# Substitutions in a nanobody against a RelE/ParE family toxin

The target was a bacterial RelE/ParE family toxin from a type II toxin-antitoxin system.

Target sequence: MKKLCTKWFKKWAEKALIKRSHLIEAIDNIEKGLSVADLGNNLFKIRVKRSGQGKRSGFRTIVAYRKEDRAIFLYGFGKNEKSNIEKAELHYLKKLGNDLLAIDVQQLEGFLEKQILFDLEVLK

Starting nanobody, numbered sequentially along its chain: QVQLVESGGGLVQPGRSLRLSCAASGYTLSDSAMAWYRQAPGKQRELVASILSTGLILYADSVKGRFTISRDNGKNTVYLQMNSLKPEDTAVYYCNVILRDYWGQGTQVTVSS

Computed backbone of the complex, before any changes:
Amino acid sequence: MKKLCTKWFKKWAEKALIKRSHLIEAIDNIEKGLSVADLGNNLFKIRVKRSGQGKRSGFRTIVAYRKEDRAIFLYGFGKNEKSNIEKAELHYLKKLGNDLLAIDVQQLEGFLEKQILFDLEVLK
Amino acid sequence: QVQLVESGGGLVQPGRSLRLSCAASGYTLSDSAMAWYRQAPGKQRELVASILSTGLILYADSVKGRFTISRDNGKNTVYLQMNSLKPEDTAVYYCNVILRDYWGQGTQVTVSS
């Protein structure tokens, strides 16, 4: 199972001080059906823990997920910044997620090499 | 019902150019994720270039800087411009609609002196 994120998400998560371990835990929660909203088209809205005090709230993230294949963090936001994702944003993310779940191993390796996608389990 | 037809292949000398076309019928290619693959005799099919529905483009390292993928929505066609051709580019070239796994029959490209 590949655990990935987009370049945009990587930069956003770094600014939000989200630990990689929390992103990986959030993917495991999808498989357990915990804190997950199914958005259709293999997209899921999942919660990711916030570091520091106030562990009650966290971030909302959008993940493209196919069991035993790959999980890709596409988008994220804080609850205090935005109550929910906009319809136009979701439409774009469904297109992106569908593509990224459908690409073959050669294409996936190419996107990793070009730093369009990043592997969450590989340092840097 | 859906057909993808590749064309533009042929025999050319090293250093020359070819432009491959992939025309679709029964399916609209605008906003579709598309790829070009090639297969040389006795070798596995390999990715050459792709263009995703969001506009992201990927090239194989072996063709980067020499090949360009593009599309013309008005003609429902995807192109592969192949410049500075090498003998190693000799293969059957196939176009593919990624999300639907539609494939054409292929067009032969032979680069030989």

All structures and binding outcomes described here were computed, and none was measured by experiment.

1. The L52R and L99Y mutant probably bound the target far worse than the starting design. Binder Leu52 (CDR2) had rested against target Asp99 and Phe111, and binder Leu99 (CDR3) against target Asn98. The mutant could not be placed reliably on the target, so its contacts were unknown and neither substitution could be blamed alone. The starting sequence remained the working design.

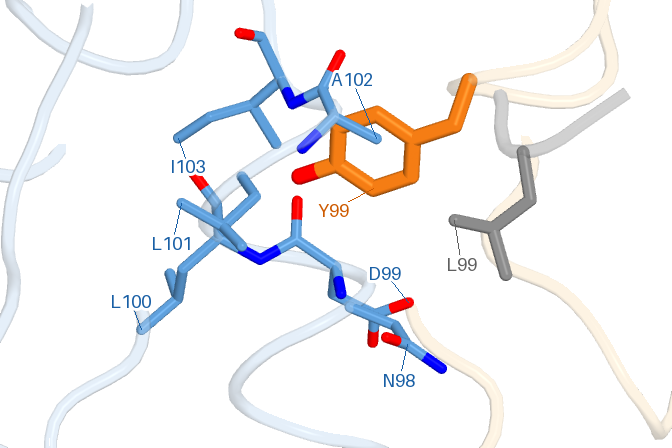
L99Y overlaid on the earlier pose near target Asn98 and Ala102, with the old side chain gray, the new one orange and target residues blue. Dashes in these pictures mark polar contacts in a single prediction; only those that persist from model to model count as bonds in the text.

2. Given L52F and S53K, the mutant was expected to fall far short of the working design. Binder Ser53 (CDR2) had hydrogen bonded to target Asp99, partly through backbone atoms. Lysine might seem a natural partner for aspartate, but no dependable complex emerged. Either larger side chain may have crowded the site.

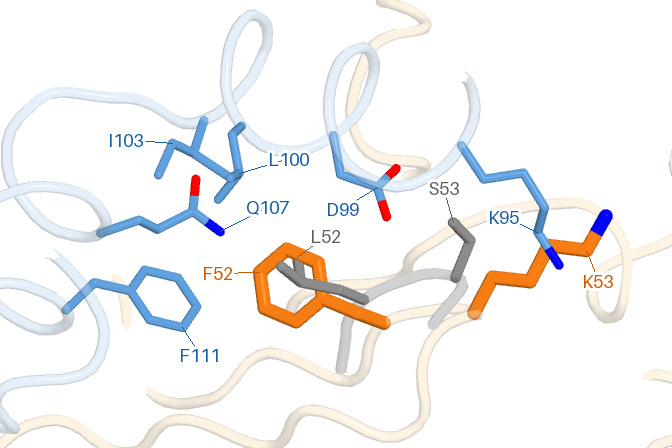
L52F and S53K overlaid on the earlier pose near target Asp99 and Phe111.

3. Once L52S and L58P were introduced, predicted binding weakened. Binder Leu58 (CDR2) had lain across target Gln107, Gly110, Phe111 and Lys114, sharing the phenylalanine with binder Leu52. The new arrangement was uncertain; lost hydrophobic packing and backbone strain from proline were both plausible causes.

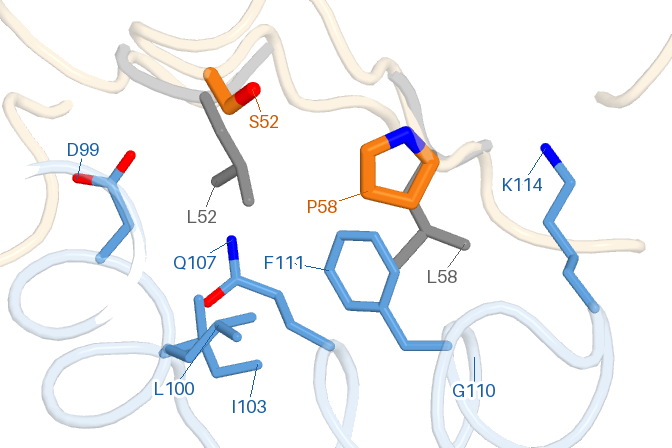
L52S and L58P overlaid on the earlier pose near target Asp99, Gly110 and Phe111.

4. Carrying D31N and S53T, the binder was impaired in modelled binding. Binder Asp31 (CDR1) had only grazed target Lys95, whereas binder Ser53 had hydrogen bonded to target Asp99. Threonine keeps a hydroxyl, but its extra methyl may have disturbed that geometry. With paired substitutions and no trustworthy pose, this stayed conjecture.

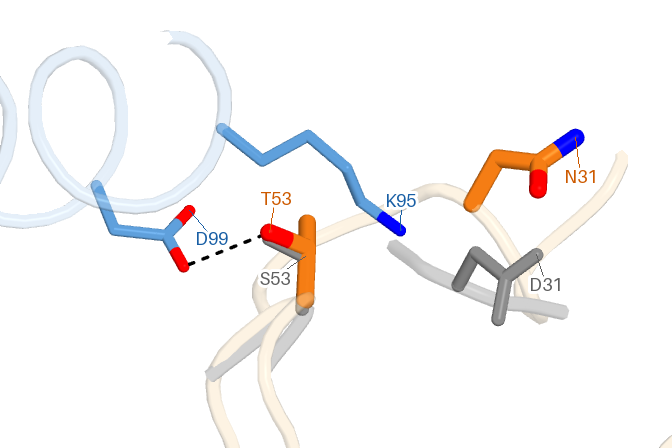
D31N and S53T with target Lys95 and Asp99.

5. For L52A and I57F, the prediction was worse binding. Binder Ile57 (CDR2) had made no consistent target contact, while alanine shortened the side chain that had met target Asp99 and Phe111. That made position 52 the likelier cause, although the mutant's placement was unresolved.

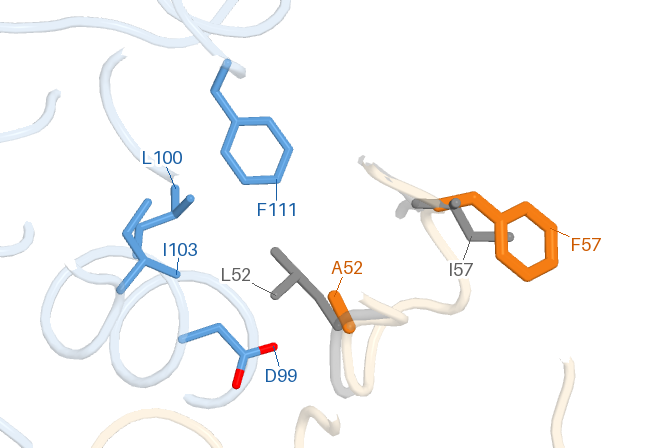
L52A and I57F overlaid on the earlier pose near target Asp99 and Phe111.

6. The L99V mutant probably bound the target far better. Binder Leu99 had touched target Asn98; the valine sat against target Ala102, and binder framework residue Tyr37 gained a hydrogen bond to target Gln107. The shorter hydrophobic side chain may have let the nanobody settle more closely against the target. This mutant became the working design.

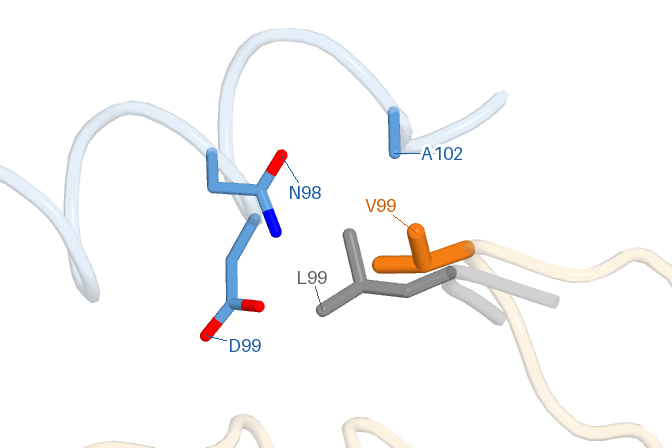
L99V with target Asn98, Asp99 and Ala102.

7. Given S32Q and T54V, the mutant was expected to surpass the working design. Binder position 32 (CDR1) had no lasting contact before or after. Binder Val54 (CDR2) met target Tyr92, Lys95 and Leu96, as threonine had, but exchanging a hydroxyl for a methyl plausibly suited this largely nonpolar patch. The gain came although binder Leu56 lost contact with target Phe111 and Ile116. Both substitutions were kept.

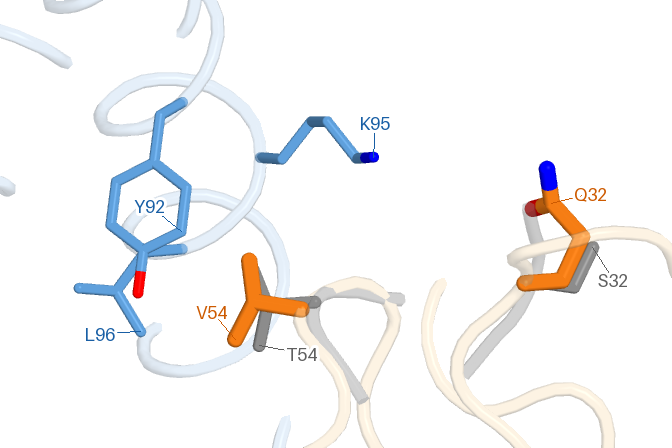
S32Q and T54V with target Tyr92, Lys95 and Leu96.

8. Once L52S was introduced, the nanobody became a far weaker predicted binder. The leucine that had leaned on target Asp99 and Phe111 was gone, and no reliable pose remained. This substitution came alone, so the loss belonged to position 52. A small polar side chain presumably could not replace leucine against the aromatic ring.

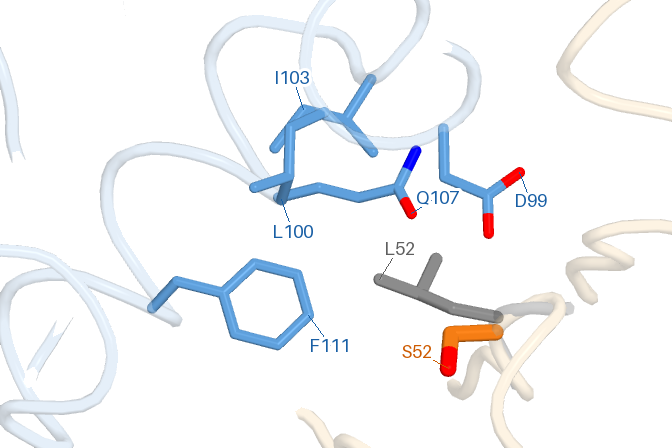
L52S overlaid on the earlier pose near target Asp99, Ile103 and Phe111.

9. Carrying S53T and L58N, the binder was severely impaired in computed binding. The substitutions altered both the serine bonded to target Asp99 and the leucine covering the target helix from Gln107 to Lys114. The modelled complex was too uncertain to show which contacts survived.

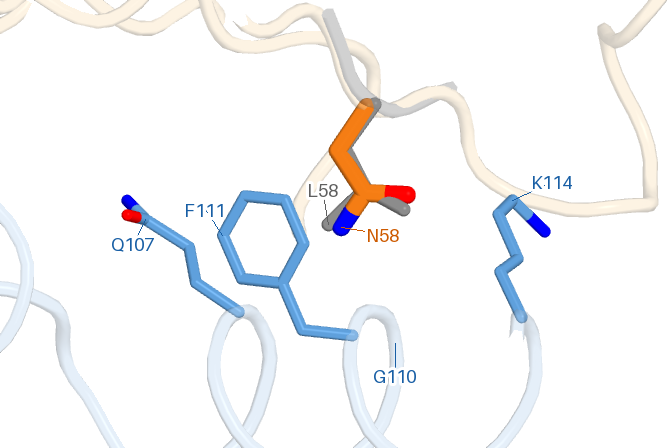
L58N with target Gln107, Gly110, Phe111 and Lys114.

10. For R100N, the prediction was about equal binding. Neither arginine nor asparagine at this CDR3 position held a stable target contact, which probably explained why removing the charge mattered little. The working design retained Arg100.

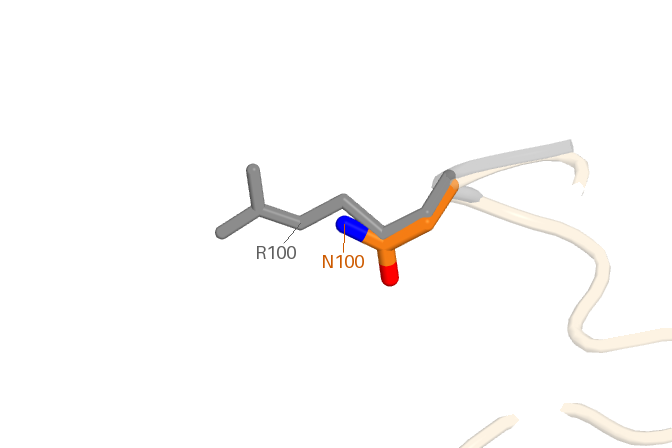
R100N, with no target residue near enough to be drawn.

11. The V54T and L58N mutant probably bound far worse. Binder Thr54 reached target Tyr92 and Leu96 but no longer Lys95. Binder Asn58 still met target Gly110 and Phe111 but lost Gln107 and Lys114. Binder Leu56 gained contact with target Ile116, apparently too little to offset sparser, more polar packing at both sites.

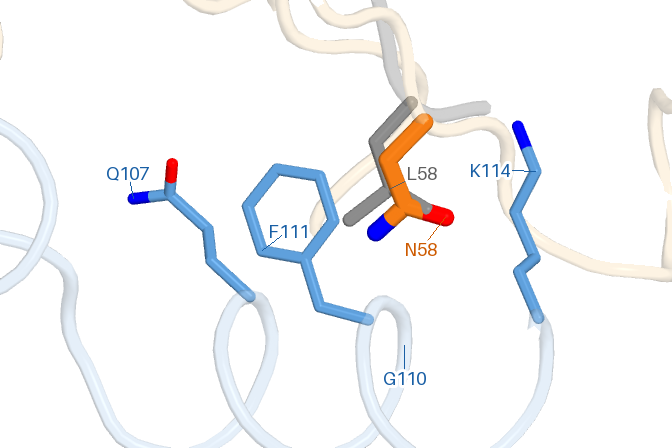
L58N beside target Gln107, Gly110, Phe111 and Lys114.

12. Given V54T alone, the mutant was expected to fall short of the working design. Threonine again kept target Tyr92 and Leu96 and lost Lys95. Because binder Gln32 remained, this reversal supported valine as a source of the gain in mutant 7. The loss was smaller than in mutant 11, implying that L58N had done harm of its own.

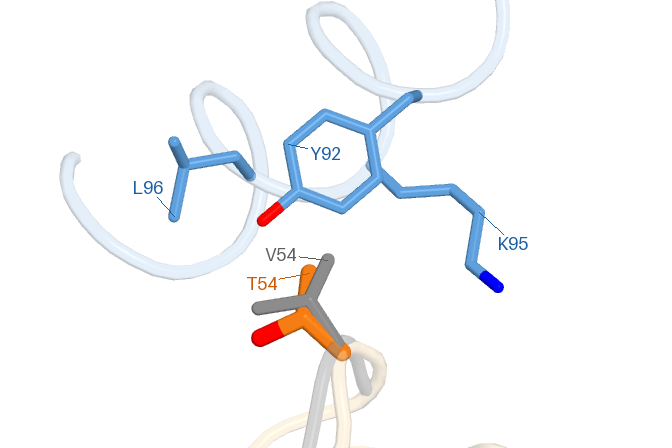
V54T with target Tyr92, Lys95 and Leu96.

13. Once S53K and V54W were introduced, predicted binding became far weaker. The binder's compact serine and valine had fitted against the target helix running from Tyr92 to Asp99. Their replacements may have been too bulky for so close an approach, though no credible pose was available to confirm it.

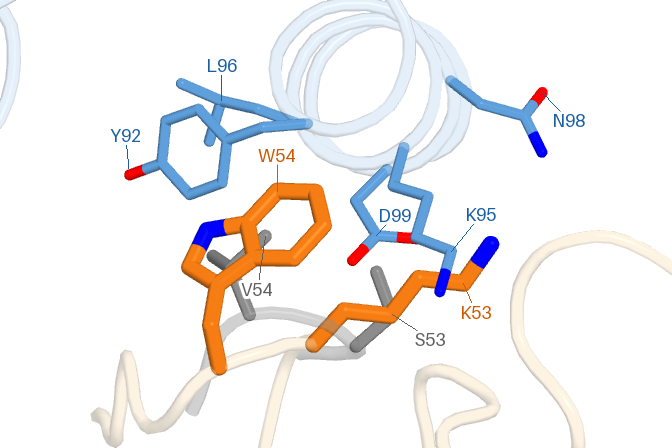
S53K and V54W with target Tyr92, Lys95, Leu96 and Asp99.

14. Carrying L52Y and S53V, the binder was greatly impaired in modelled binding. Valine removed the hydroxyl beside target Asp99, and tyrosine put a larger, partly polar ring where leucine had met target Phe111. Either could have been responsible, and the new contacts could not be established.

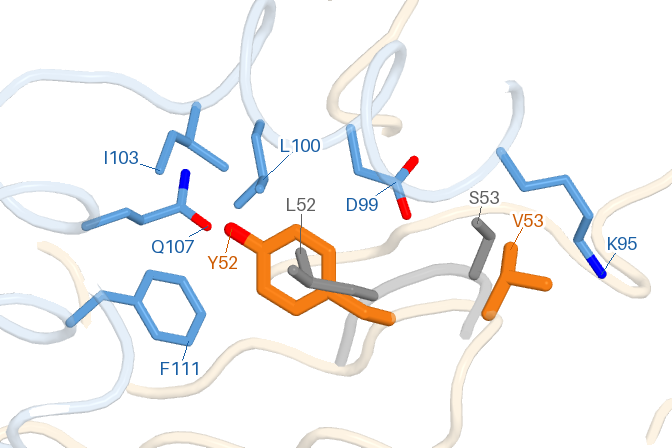
L52Y and S53V overlaid on the earlier pose near target Asp99 and Phe111.

15. For L52G and L58E, the prediction was far worse binding. Both binder leucines had touched target Phe111. Glycine removed one side chain and glutamate put a charge in place of the other, probably stripping hydrophobic cover from the ring. The mutant had no well-defined position on the target.

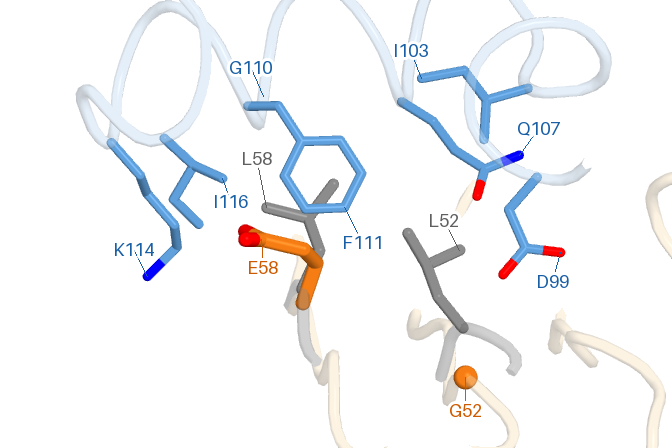
L52G and L58E overlaid on the earlier pose near target Asp99, Phe111 and Lys114.

16. The S50H and S53N mutant probably bound far worse. Binder Ser50 (CDR2) had hydrogen bonded to target Gln107, and binder Ser53 to target Asp99. Both replacements can form hydrogen bonds, so size or geometry seemed the likelier problem, but the pose was too doubtful to tell.

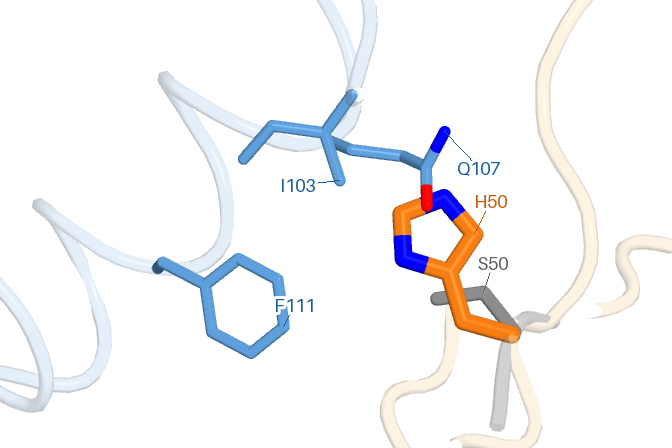
S50H overlaid on the earlier pose near target Ile103, Gln107 and Phe111.

17. Given L56I and D101N, the mutant was expected to surpass the working design. Binder Leu56 (CDR2) had only brushed target Leu96, Phe111 and Ile116, whereas isoleucine nestled against the latter two. Binder position 101 (CDR3) had no persistent contact in either form. Isoleucine's different branching offered a plausible explanation, though its effect was not isolated. Both substitutions were kept.

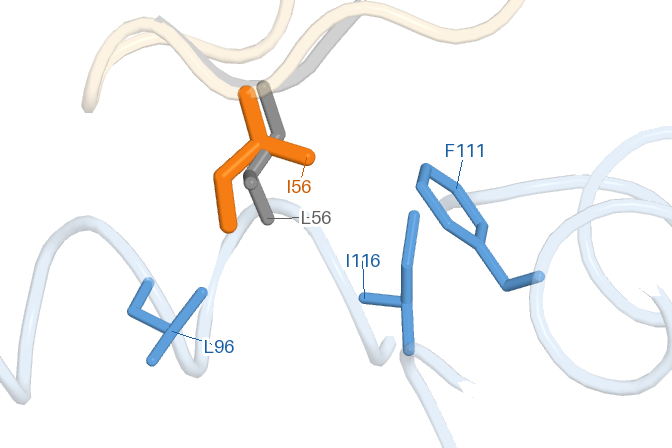
L56I with target Leu96, Phe111 and Ile116.

Mutant 17 was the best design overall. It carried S32Q, T54V, L56I, L99V and D101N, and was predicted to bind far better than the starting nanobody, with a confidently modelled interface.

Final sequence: QVQLVESGGGLVQPGRSLRLSCAASGYTLSDQAMAWYRQAPGKQRELVASILSVGIILYADSVKGRFTISRDNGKNTVYLQMNSLKPEDTAVYYCNVIVRNYWGQGTQVTVSS

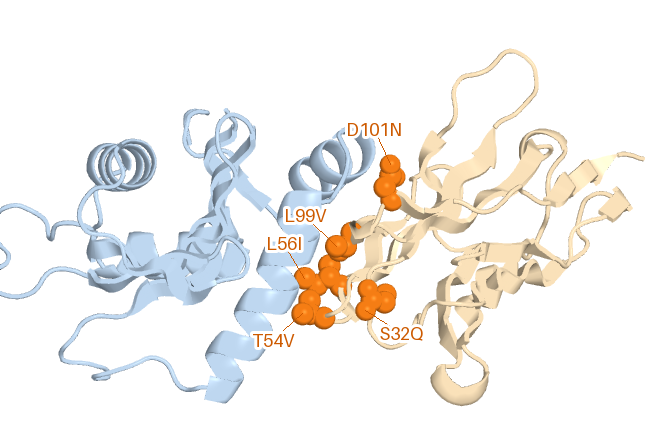
The whole final complex, with the target pale blue, the binder pale orange and side chains differing from the start as orange spheres.

Against this target, the predictions favored a CDR2 that combined aliphatic side chains with small hydrogen bonding ones. Binder Leu52, Ile56 and Leu58 gathered around target Phe111, and valine outperformed threonine at binder position 54, beside target Tyr92, Lys95 and Leu96. Binder Ser53 and Ser50 bonded to target Asp99 and Gln107, respectively. In CDR3, valine was strongly preferred to leucine at position 99, which in the final complex met target Asn98 and Ala102.

Other contacts were never tested by substitution. Binder Ile98 lay against target Ala102 and Ile103, binder Tyr37 bonded to target Asp104 and Gln107, binder Arg45 and Leu47 made backbone hydrogen bonds with target Gln106, and binder Asp61 formed a salt bridge with target Lys114.

The predictions argued against small or polar replacements for binder Leu52 and polar ones for Leu58. Every mutant that enlarged binder position 52 or replaced Ser50 or Ser53 also fared worse, though always alongside another substitution. The designs they favored kept those residues and made modest adjustments to the shape and polarity of nearby packing side chains.